Tuning an antibody Fv against ketopantoate reductase

A lysine on one of the target's helices, flanked by glutamines, sat at the heart of the site, where both antibody chains met it. The target was ketopantoate reductase PanE/ApbA from Lactobacillales, and the sequence used may cover just one domain. All structures and binding changes here came from a computational model that judged predicted interfaces, and none was measured.

Target sequence: MRTLSYTVLGSGAMGLRFGLLLKEHLKAQVDFIDTWQEQVDTIQKQGDVYQSRDGKNRHLVPIDIYLPENYSGKPDVLIIFDK

Starting Fv: VH: QVQLQQSGPELVRPGASVKISCKASGYTFADFPMNWVKQRPGQGLEWIGWIRARNDIIKYNEKFKGKATLTVDKSSSTAFMQLSSLTSEDSAVYFCATLLPDFIMYWGQGTTVTVSS VL: DIVMTQAAFSNPVTLGTSASISCRSSKSILQPQGENELYWYLQRPGQSPQLLIYRVSFRVSGVPDRFSGSGSGTDFALRISRVEAEDVGVYYCGQSLRNSTTFGTGTKLELK

Predicted structure:
């Protein structure tokens, strides 16, 4: 019944794609953590673009992303992506 | 129906402060950054900063640090910008704006601030 | 600091002909994931700005297909085919890299 919360370590292509799928298909609560200051700043402002596999469904998705020192969440699931 | 409604025009004296508002409706206010943009008469656009009520994130253009202060009231879905120590250089139209999931950017109608002696 | 430069005026255009507006950044605006966060805005006289193109070449819903954007890195262009009277106004490019946004200086499109 309760929607699970996820925290994804890494905002590279795979990390963002996986987290977006969780948000869009499972309607999950997803936070991202990354040490890339410039990436964190950009995504905090603009979010990311979700695009379906066939390219027909595209929209802007707001993203909760943080530097490690600014994150204090307690997720149900922690997912780690290598660079 | 997405709408950004700004407060009315302000006529103020040099050295004073002014606080202008931008009331949002038709979308989840807290989830998206609210941008503020300055336009002096006959001139181009300058980005001032943005504020996102979710997680209390604020970013400023370095040129406007100390001049502009951005705040929000989540309960009324309203963003505010205070301009301090006003000079004639602050006379401008100020816009609020937000980019939403449909990739449409919604803009307020603008608030004219006139600083005169 | 990134500076976005545009010519102040396009050549005046005849209705139904094409116009091209250039925008140059002082540094590459390609973000780490390979995207250029370059936007095009139109401000018609007496109105608030309107976003036409996001991420270089993607038209906002409702924007006519006679508007197209192109470019990469430091050099970008907006092309308007079959110019109509409603296209008159000032066109701004804007970049949104990192935690800042910088608008170009604006290019005024005028009819002959």
């Amino acid at each position: 019944m309760r929607t699970l919360s996820y925290t994804v370590l890494g905002s590279g292509a795979m990390g963002l794609r996986f987290g977006l799928l969780l948000k869009e298909h499972l309607k999950a609560q997803v936070d991202f953590i990354d040490t890339w200051q410039e990436q964190v700043d950009t995504i905090q402002k603009q979010g990311d673009v979700y695009q379906s596999r066939d390219g027909k469904n595209r929209h802007l998705v707001p993203i909760d992303i943080y530097l490690p020192e600014n994150y204090s969440g307690k997720p149900d699931v922690l997912i780690i992506f290598d660079k | 129906q997405v709408q950004l409604q700004q407060s009315g025009p302000e006529l103020v004296r040099p050295g004073a402060s002014v606080k202008i508002s931008c009331k949002a409706s038709g979308y989840t206010f807290a989830d998206f950054p609210m941008n503020w943009v300055k336009q002096r008469p006959g001139q181009g656009l300058e980005w001032i900063g943005w504020i996102r009520a979710r997680n209390d994130i604020i970013k400023y253009n370095e040129k406007f640090k100390g001049k502009a202060t951005l705040t929000v009231d989540k309960s009324s879905s309203t963003a505010f910008m205070q301009l301090s120590s006003l000079t004639s250089e602050d006379s401008a139209v100020y816009f609020c704006a937000t980019l939403l999931p449909d990739f449409i950017m919604y803009w307020g109608q603008g608030t004219t601030v006139t600083v005169s002696s | 600091d990134i500076v976005m430069t545009q010519a102040a005026f396009s050549n005046p255009v005849t209705l139904g002909t094409s116009a091209s507006i250039s925008c140059r950044s002082s540094k590459s605006i390609l973000q780490p994931q390979g995207e250029n966060e370059l936007y095009w805005y139109l401000q018609r006289p007496g109105q608030s700005p309107q976003l036409l193109i996001y991420r270089v070449s993607f038209r906002v819903s409702g924007v006519p297909d006679r508007f197209s954007g192109s470019g990469s890195g430091t050099d970008f262009a907006l092309r308007i085919s079959r110019v109509e009277a409603e296209d008159v106004g000032v066109y701004y490019c804007g970049q949104s890299l990192r935690n800042s946004t910088t608008f170009g200086t604006g290019t005024k499109l005028e009819l002959k």

Numbering is sequential along each chain. Antibody residues are marked VH or VL, and all others belong to the target. In the starting complex, CDR-H3 lay along the strand residues R58 to L60, CDR-H2 reached the loop around D64, and CDR-L3 faced the helix bearing K45. Each mutant was made from the running best and compared with it.

1. VH P101->E with VL S96->R was expected to leave binding about as it was. In CDR-H3, VH E101 kept the proline's hydrogen bond to L60, a link between backbones that needs no particular side chain. In CDR-L3, VL S96 had hydrogen-bonded to K45 and Q46, whereas the arginine bonded to Q46 and only leaned on K45. Small gains and losses elsewhere may have cancelled out. The starting design stayed in place.

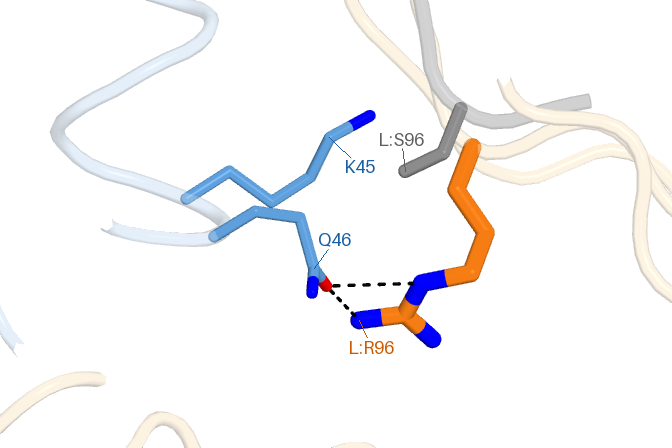
VL S96->R beside K45 and Q46, with the old side chain in gray, the new one in orange and target residues in blue. In every panel, a dashed line is a polar contact in that particular model; the text counts only contacts that most of the models share.

2. Given VL F58->I, the model expected essentially unaltered binding. The phenylalanine in CDR-L2 had rested against the target's R58, which the shorter isoleucine hardly reached. A new contact between VL Y54 and V49 may have made up the difference. The mutation was not kept.

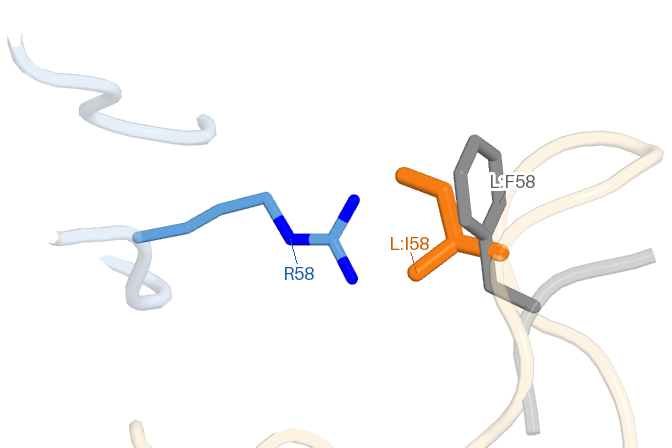
VL F58->I next to the target's R58.

3. Against the running best, VH R54->Y with VL S96->K was predicted to give a far poorer binder. The model could not place this mutant reliably, so only the old contacts offer clues. Tyrosine could not reproduce the salt bridge from VH R54, in CDR-H2, to D64, and the new lysine replaced a hydrogen-bonding partner of K45 with a like charge. Arginine had been tolerated at VL 96 in mutant 1, which casts some suspicion on the lost salt bridge.

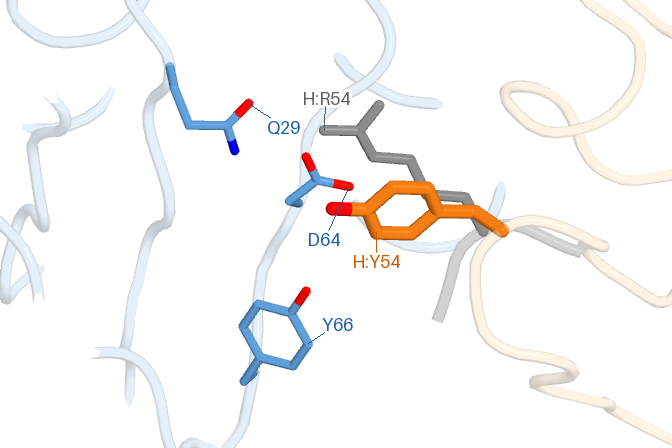
VH R54->Y near Q29, D64 and Y66, with the mutant laid onto the earlier design's pose.

4. VH P33->Y with VH P101->Y likely made the Fv a looser binder. VH P33, in CDR-H1, had sat against K45, and VH P101 had made the backbone bond to L60. No trustworthy pose emerged. Two large rings in place of compact prolines might have crowded the interface or reshaped the loops, but their effects could not be separated.

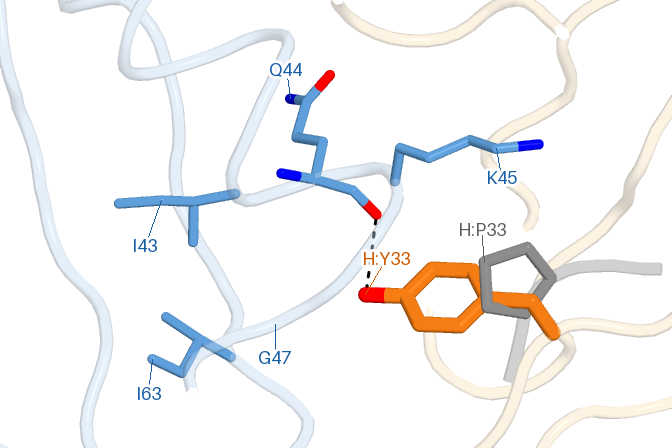
VH P33->Y among I43, Q44, K45, G47 and I63.

5. VH F103->Q was likely to be highly detrimental to binding. This CDR-H3 phenylalanine had nestled against V49, R58, H59 and L60, and without it the docking became uncertain. As a lone mutation, it gave a clear lesson: this strand surface seemed to need a broad, nonpolar side chain, for which a flexible amide was a poor substitute.

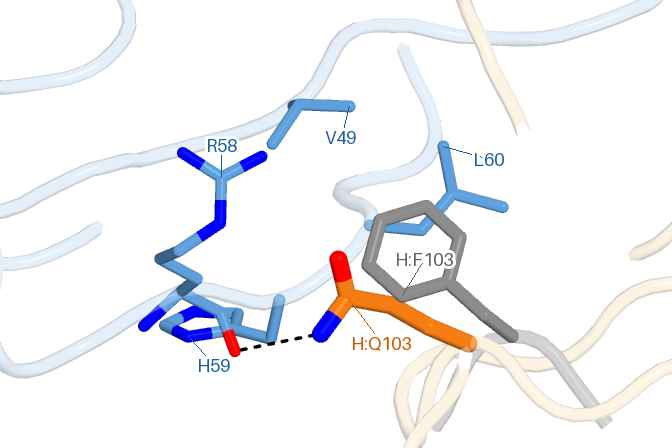
VH F103->Q facing V49, R58, H59 and L60.

6. In silico, the affinity of the VH K59->Y, VH F103->Q mutant fell far below that of the running best. Besides losing the same ring, it gave up the charge with which VH K59, in CDR-H2, had paired with D41, and it found no dependable pose. Since the glutamine alone had been so costly, this said little about VH K59.

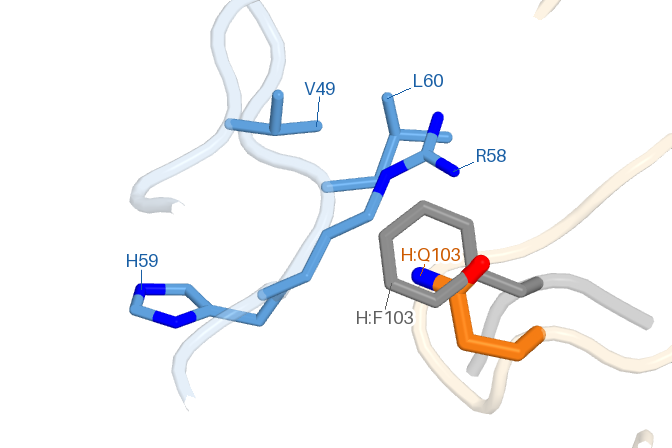
VH F103->Q, here part of a double mutant, beside V49, R58, H59 and L60.

7. VH F103->G with VL S100->G was expected to weaken binding severely. The binding geometry was again left unresolved. VL S100, in CDR-L3, had only grazed K45, while glycine at VH 103 left nothing to cover the strand surface. The missing ring was the likelier cause, in keeping with mutant 5.

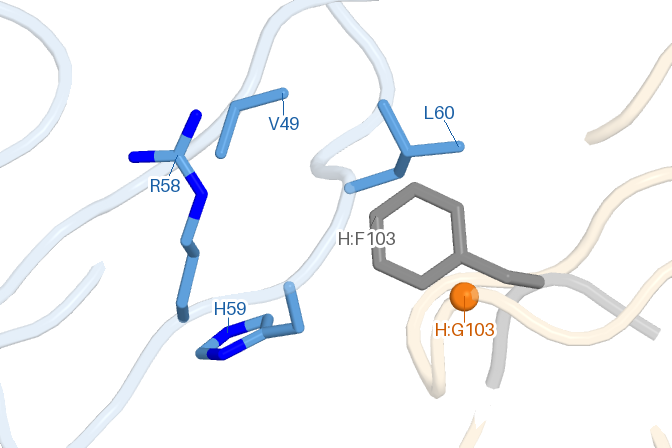
VH F103->G opposite V49, R58, H59 and L60.

8. Given VH N35->K, the model expected improved binding. The asparagine in CDR-H1 had been just within reach of K45, and the longer lysine brushed both K45 and Q46. The backbone of VL R98 gained a hydrogen bond to K45, while VL E37 lost its contact with Q46. These modest shifts did not clearly explain the gain, although later models showed VH K35 hydrogen-bonded to Q46. This mutant became the running best.

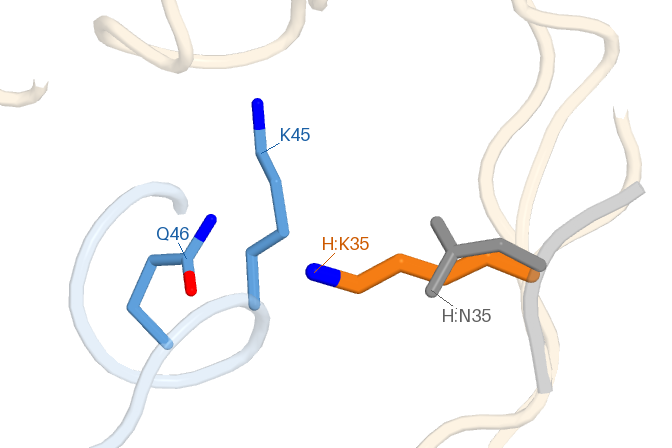
VH N35->K near K45 and Q46.

9. Against the running best, VH P101->F was predicted to leave binding largely unchanged. The backbone bond to L60 survived, as it had with glutamate, and the ring added a contact with H59. There was evidently room for an aromatic side chain, but the extra contact brought no clear benefit, and the mutation was set aside.

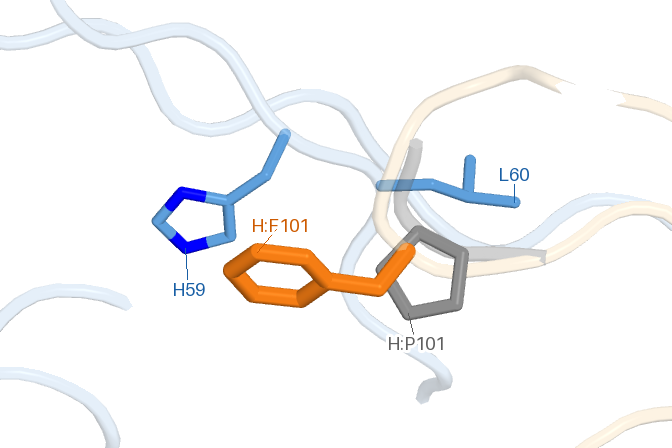
VH P101->F alongside H59 and L60.

10. VH F32->Y with VL F58->Y likely made the Fv a tighter binder. Each tyrosine did what its phenylalanine had done, with VH Y32 in CDR-H1 lying against P62 and VL Y58 against the target's R58. A hydroxyl can suit a partly exposed ring, but no new contact accounted for the gain, and neither mutation was tested alone. Both were carried forward.

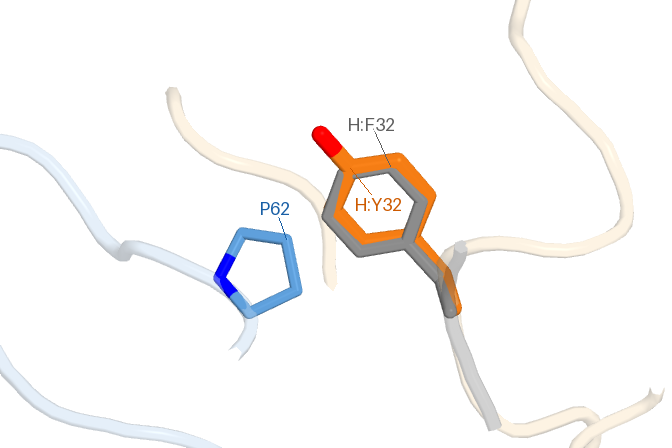
VH F32->Y beside P62.

11. VH L100->H with VL Y58->D was likely to be very harmful to binding. The leucine in CDR-H3 had made only glancing contact with L60, the tyrosine had lain against the target's R58, and the mutant could not be docked with confidence. Aspartate might seem a natural partner for arginine, but it offers little of the nonpolar surface that phenylalanine, tyrosine and isoleucine share. The histidine could equally have disturbed CDR-H3.

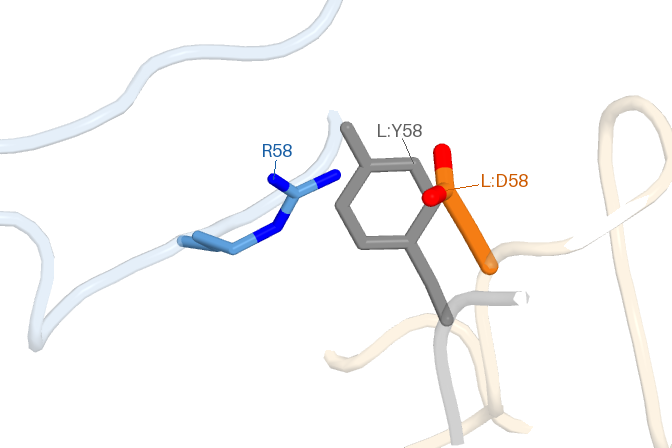
VL Y58->D next to the target's R58.

12. In silico, the affinity of the VH P101->F, VL R98->G mutant improved over the running best. VH F101 retained the bond to L60. VL R98 had by now formed a salt bridge with E38, which glycine gave up while hydrogen-bonding through its backbone to T42 and K45. Nearby, VL Q31 gained a hydrogen bond to Q39, and VL E37 and VL S96 settled against T42 and Q46, respectively. Since VH P101->F had been neutral on an earlier background, the glycine plausibly helped by letting VL fit the helix more closely. Both mutations were kept.

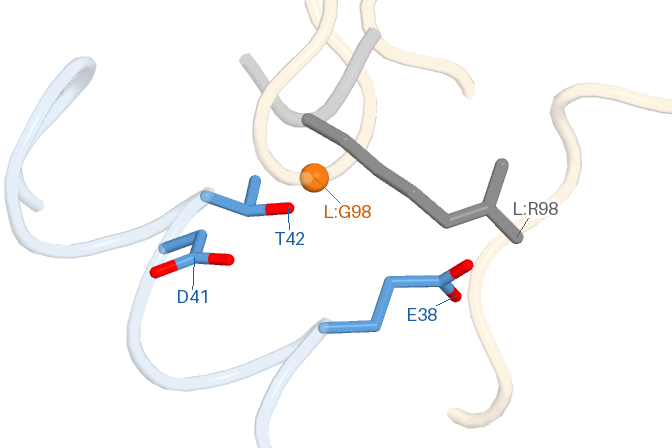
VL R98->G near E38, D41 and T42.

13. VH D31->E with VL S96->E was expected to improve binding. VH 31, in CDR-H1, remained on the fringe of P62 with either acid. At VL 96, serine's hydrogen bonds to K45 and Q46 gave way to a glutamate that lay against both and held K45 by a salt bridge and a backbone hydrogen bond. This charge pairing was the most plausible source of the gain, though it was not isolated. The mutant became the running best.

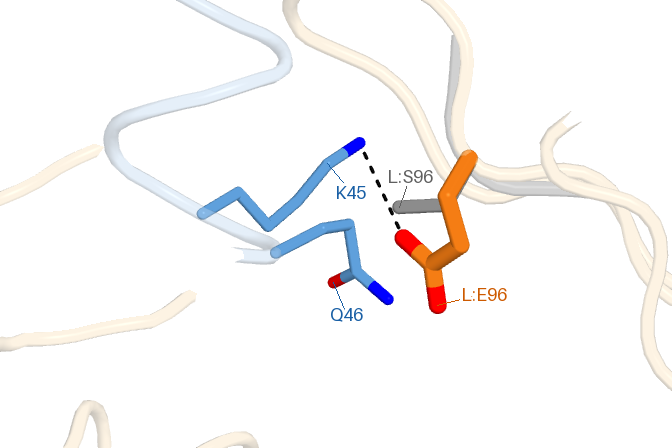
VL S96->E beside K45 and Q46.

14. Given VH F101->P with VL G98->N, the model expected diminished binding. The restored proline kept the bond to L60 but lost the contact with H59 that the ring made in the running best. The asparagine preserved the backbone bonds to T42 and K45 and also touched E38. Farther off, VH N55 lost its hydrogen bond to Y66. The result echoed mutant 12 in favoring phenylalanine and glycine together, without dividing the credit.

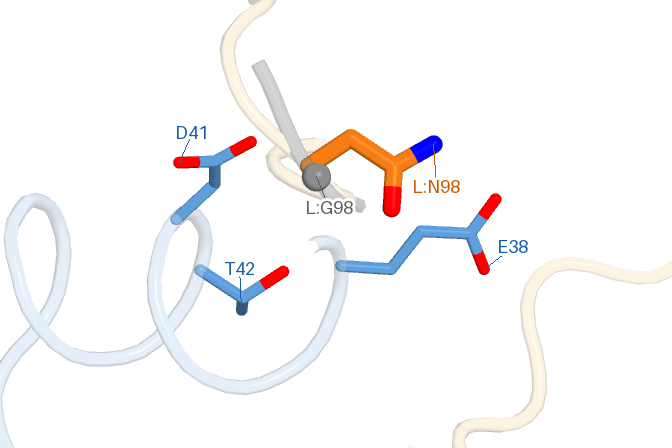
VL G98->N near E38, D41 and T42.

15. Against the running best, VH R54->N with VL E37->P was predicted to give a poorer binder. The arginine had hydrogen-bonded to Q29 and formed a salt bridge with D64, whereas asparagine managed only a hydrogen bond to D64. In CDR-L1, the proline still met T42 but no longer Q46. New contacts, including a salt bridge from VL K27 to E38, apparently could not offset these losses and the broken links from VL E96 to K45, VH K35 to Q46 and VH N55 to Y66.

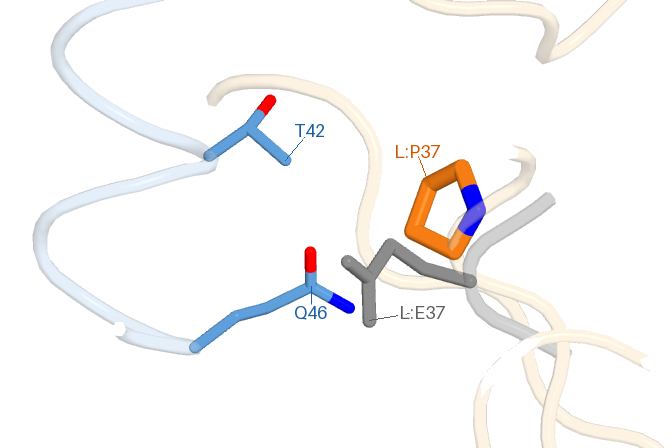
VL E37->P beside T42 and Q46.

16. VH R54->N with VL L97->F likely made the Fv a looser binder. In CDR-L3, the phenylalanine kept the leucine's contact with E38 and reached W36 as well. VH N54, however, scarcely met D64, and the bond from VH N55 to Y66 disappeared again. Every mutant lacking VH R54 had fared worse, suggesting that its reach and charge mattered, although each also carried another mutation.

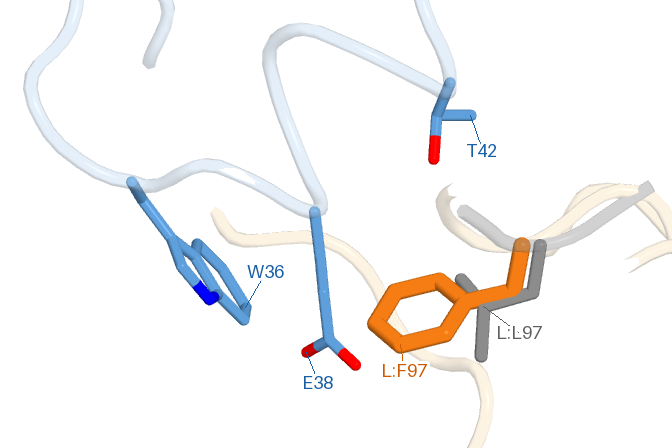
VL L97->F near W36, E38 and T42.

17. VH E31->L with VH W50->A was likely to be strongly detrimental to binding. VH 31 stayed at the edge of P62. The CDR-H2 tryptophan had covered Q44 and K45, but alanine made no lasting contact with the target. VL E96 also lost its close fit against K45, and VH R54 its bond to Q29. The large ring had probably supported the fit around the central lysine.

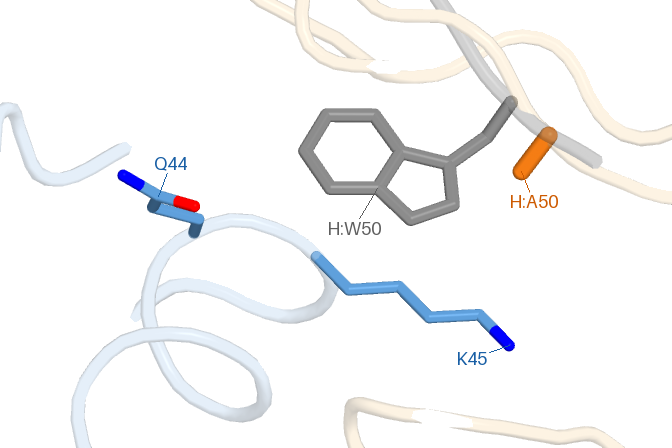
VH W50->A facing Q44 and K45.

The best design overall was mutant 13, which was predicted to bind far better than the starting Fv and had a confidently modelled interface. It carried D31->E, F32->Y, N35->K and P101->F in VH, and F58->Y, S96->E and R98->G in VL.

Final Fv: VH: QVQLQQSGPELVRPGASVKISCKASGYTFAEYPMKWVKQRPGQGLEWIGWIRARNDIIKYNEKFKGKATLTVDKSSSTAFMQLSSLTSEDSAVYFCATLLFDFIMYWGQGTTVTVSS VL: DIVMTQAAFSNPVTLGTSASISCRSSKSILQPQGENELYWYLQRPGQSPQLLIYRVSYRVSGVPDRFSGSGSGTDFALRISRVEAEDVGVYYCGQELGNSTTFGTGTKLELK

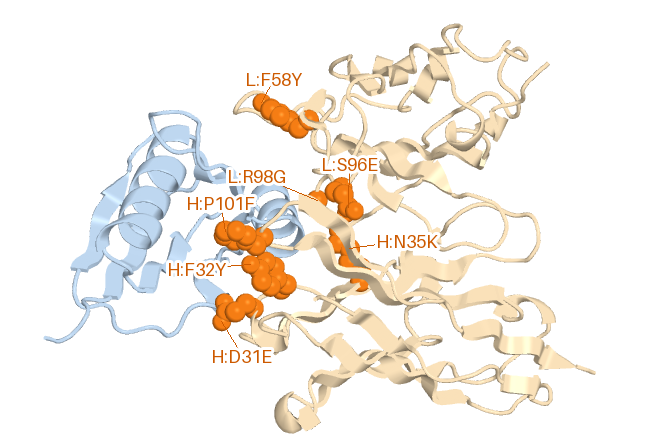
The final complex, with the target in pale blue, the Fv in pale orange and side chains that differ from the start as orange spheres.

For this target, the predictions favored a binder that surrounded K45, with tryptophan at VH 50, an acid at VL 96 and hydrogen bonds from the CDR-L3 backbone, plus lysine at VH 35 reaching Q46. The strand surface of V49 and R58 to L60 called for phenylalanine at VH 103, the best-supported requirement. The acidic D64 and D41 were met by positive side chains: arginine at VH 54 appeared important, while VH R52 and VH K59 were never tested alone. Tyrosines at VH 32 and VL 58 were favored as a pair, as were phenylalanine at VH 101 and glycine at VL 98. The predictions argued against shrinking the rings at VH 50 and VH 103, removing the charge at VH 54, or assuming that an added contact or an opposite charge would be enough to improve binding.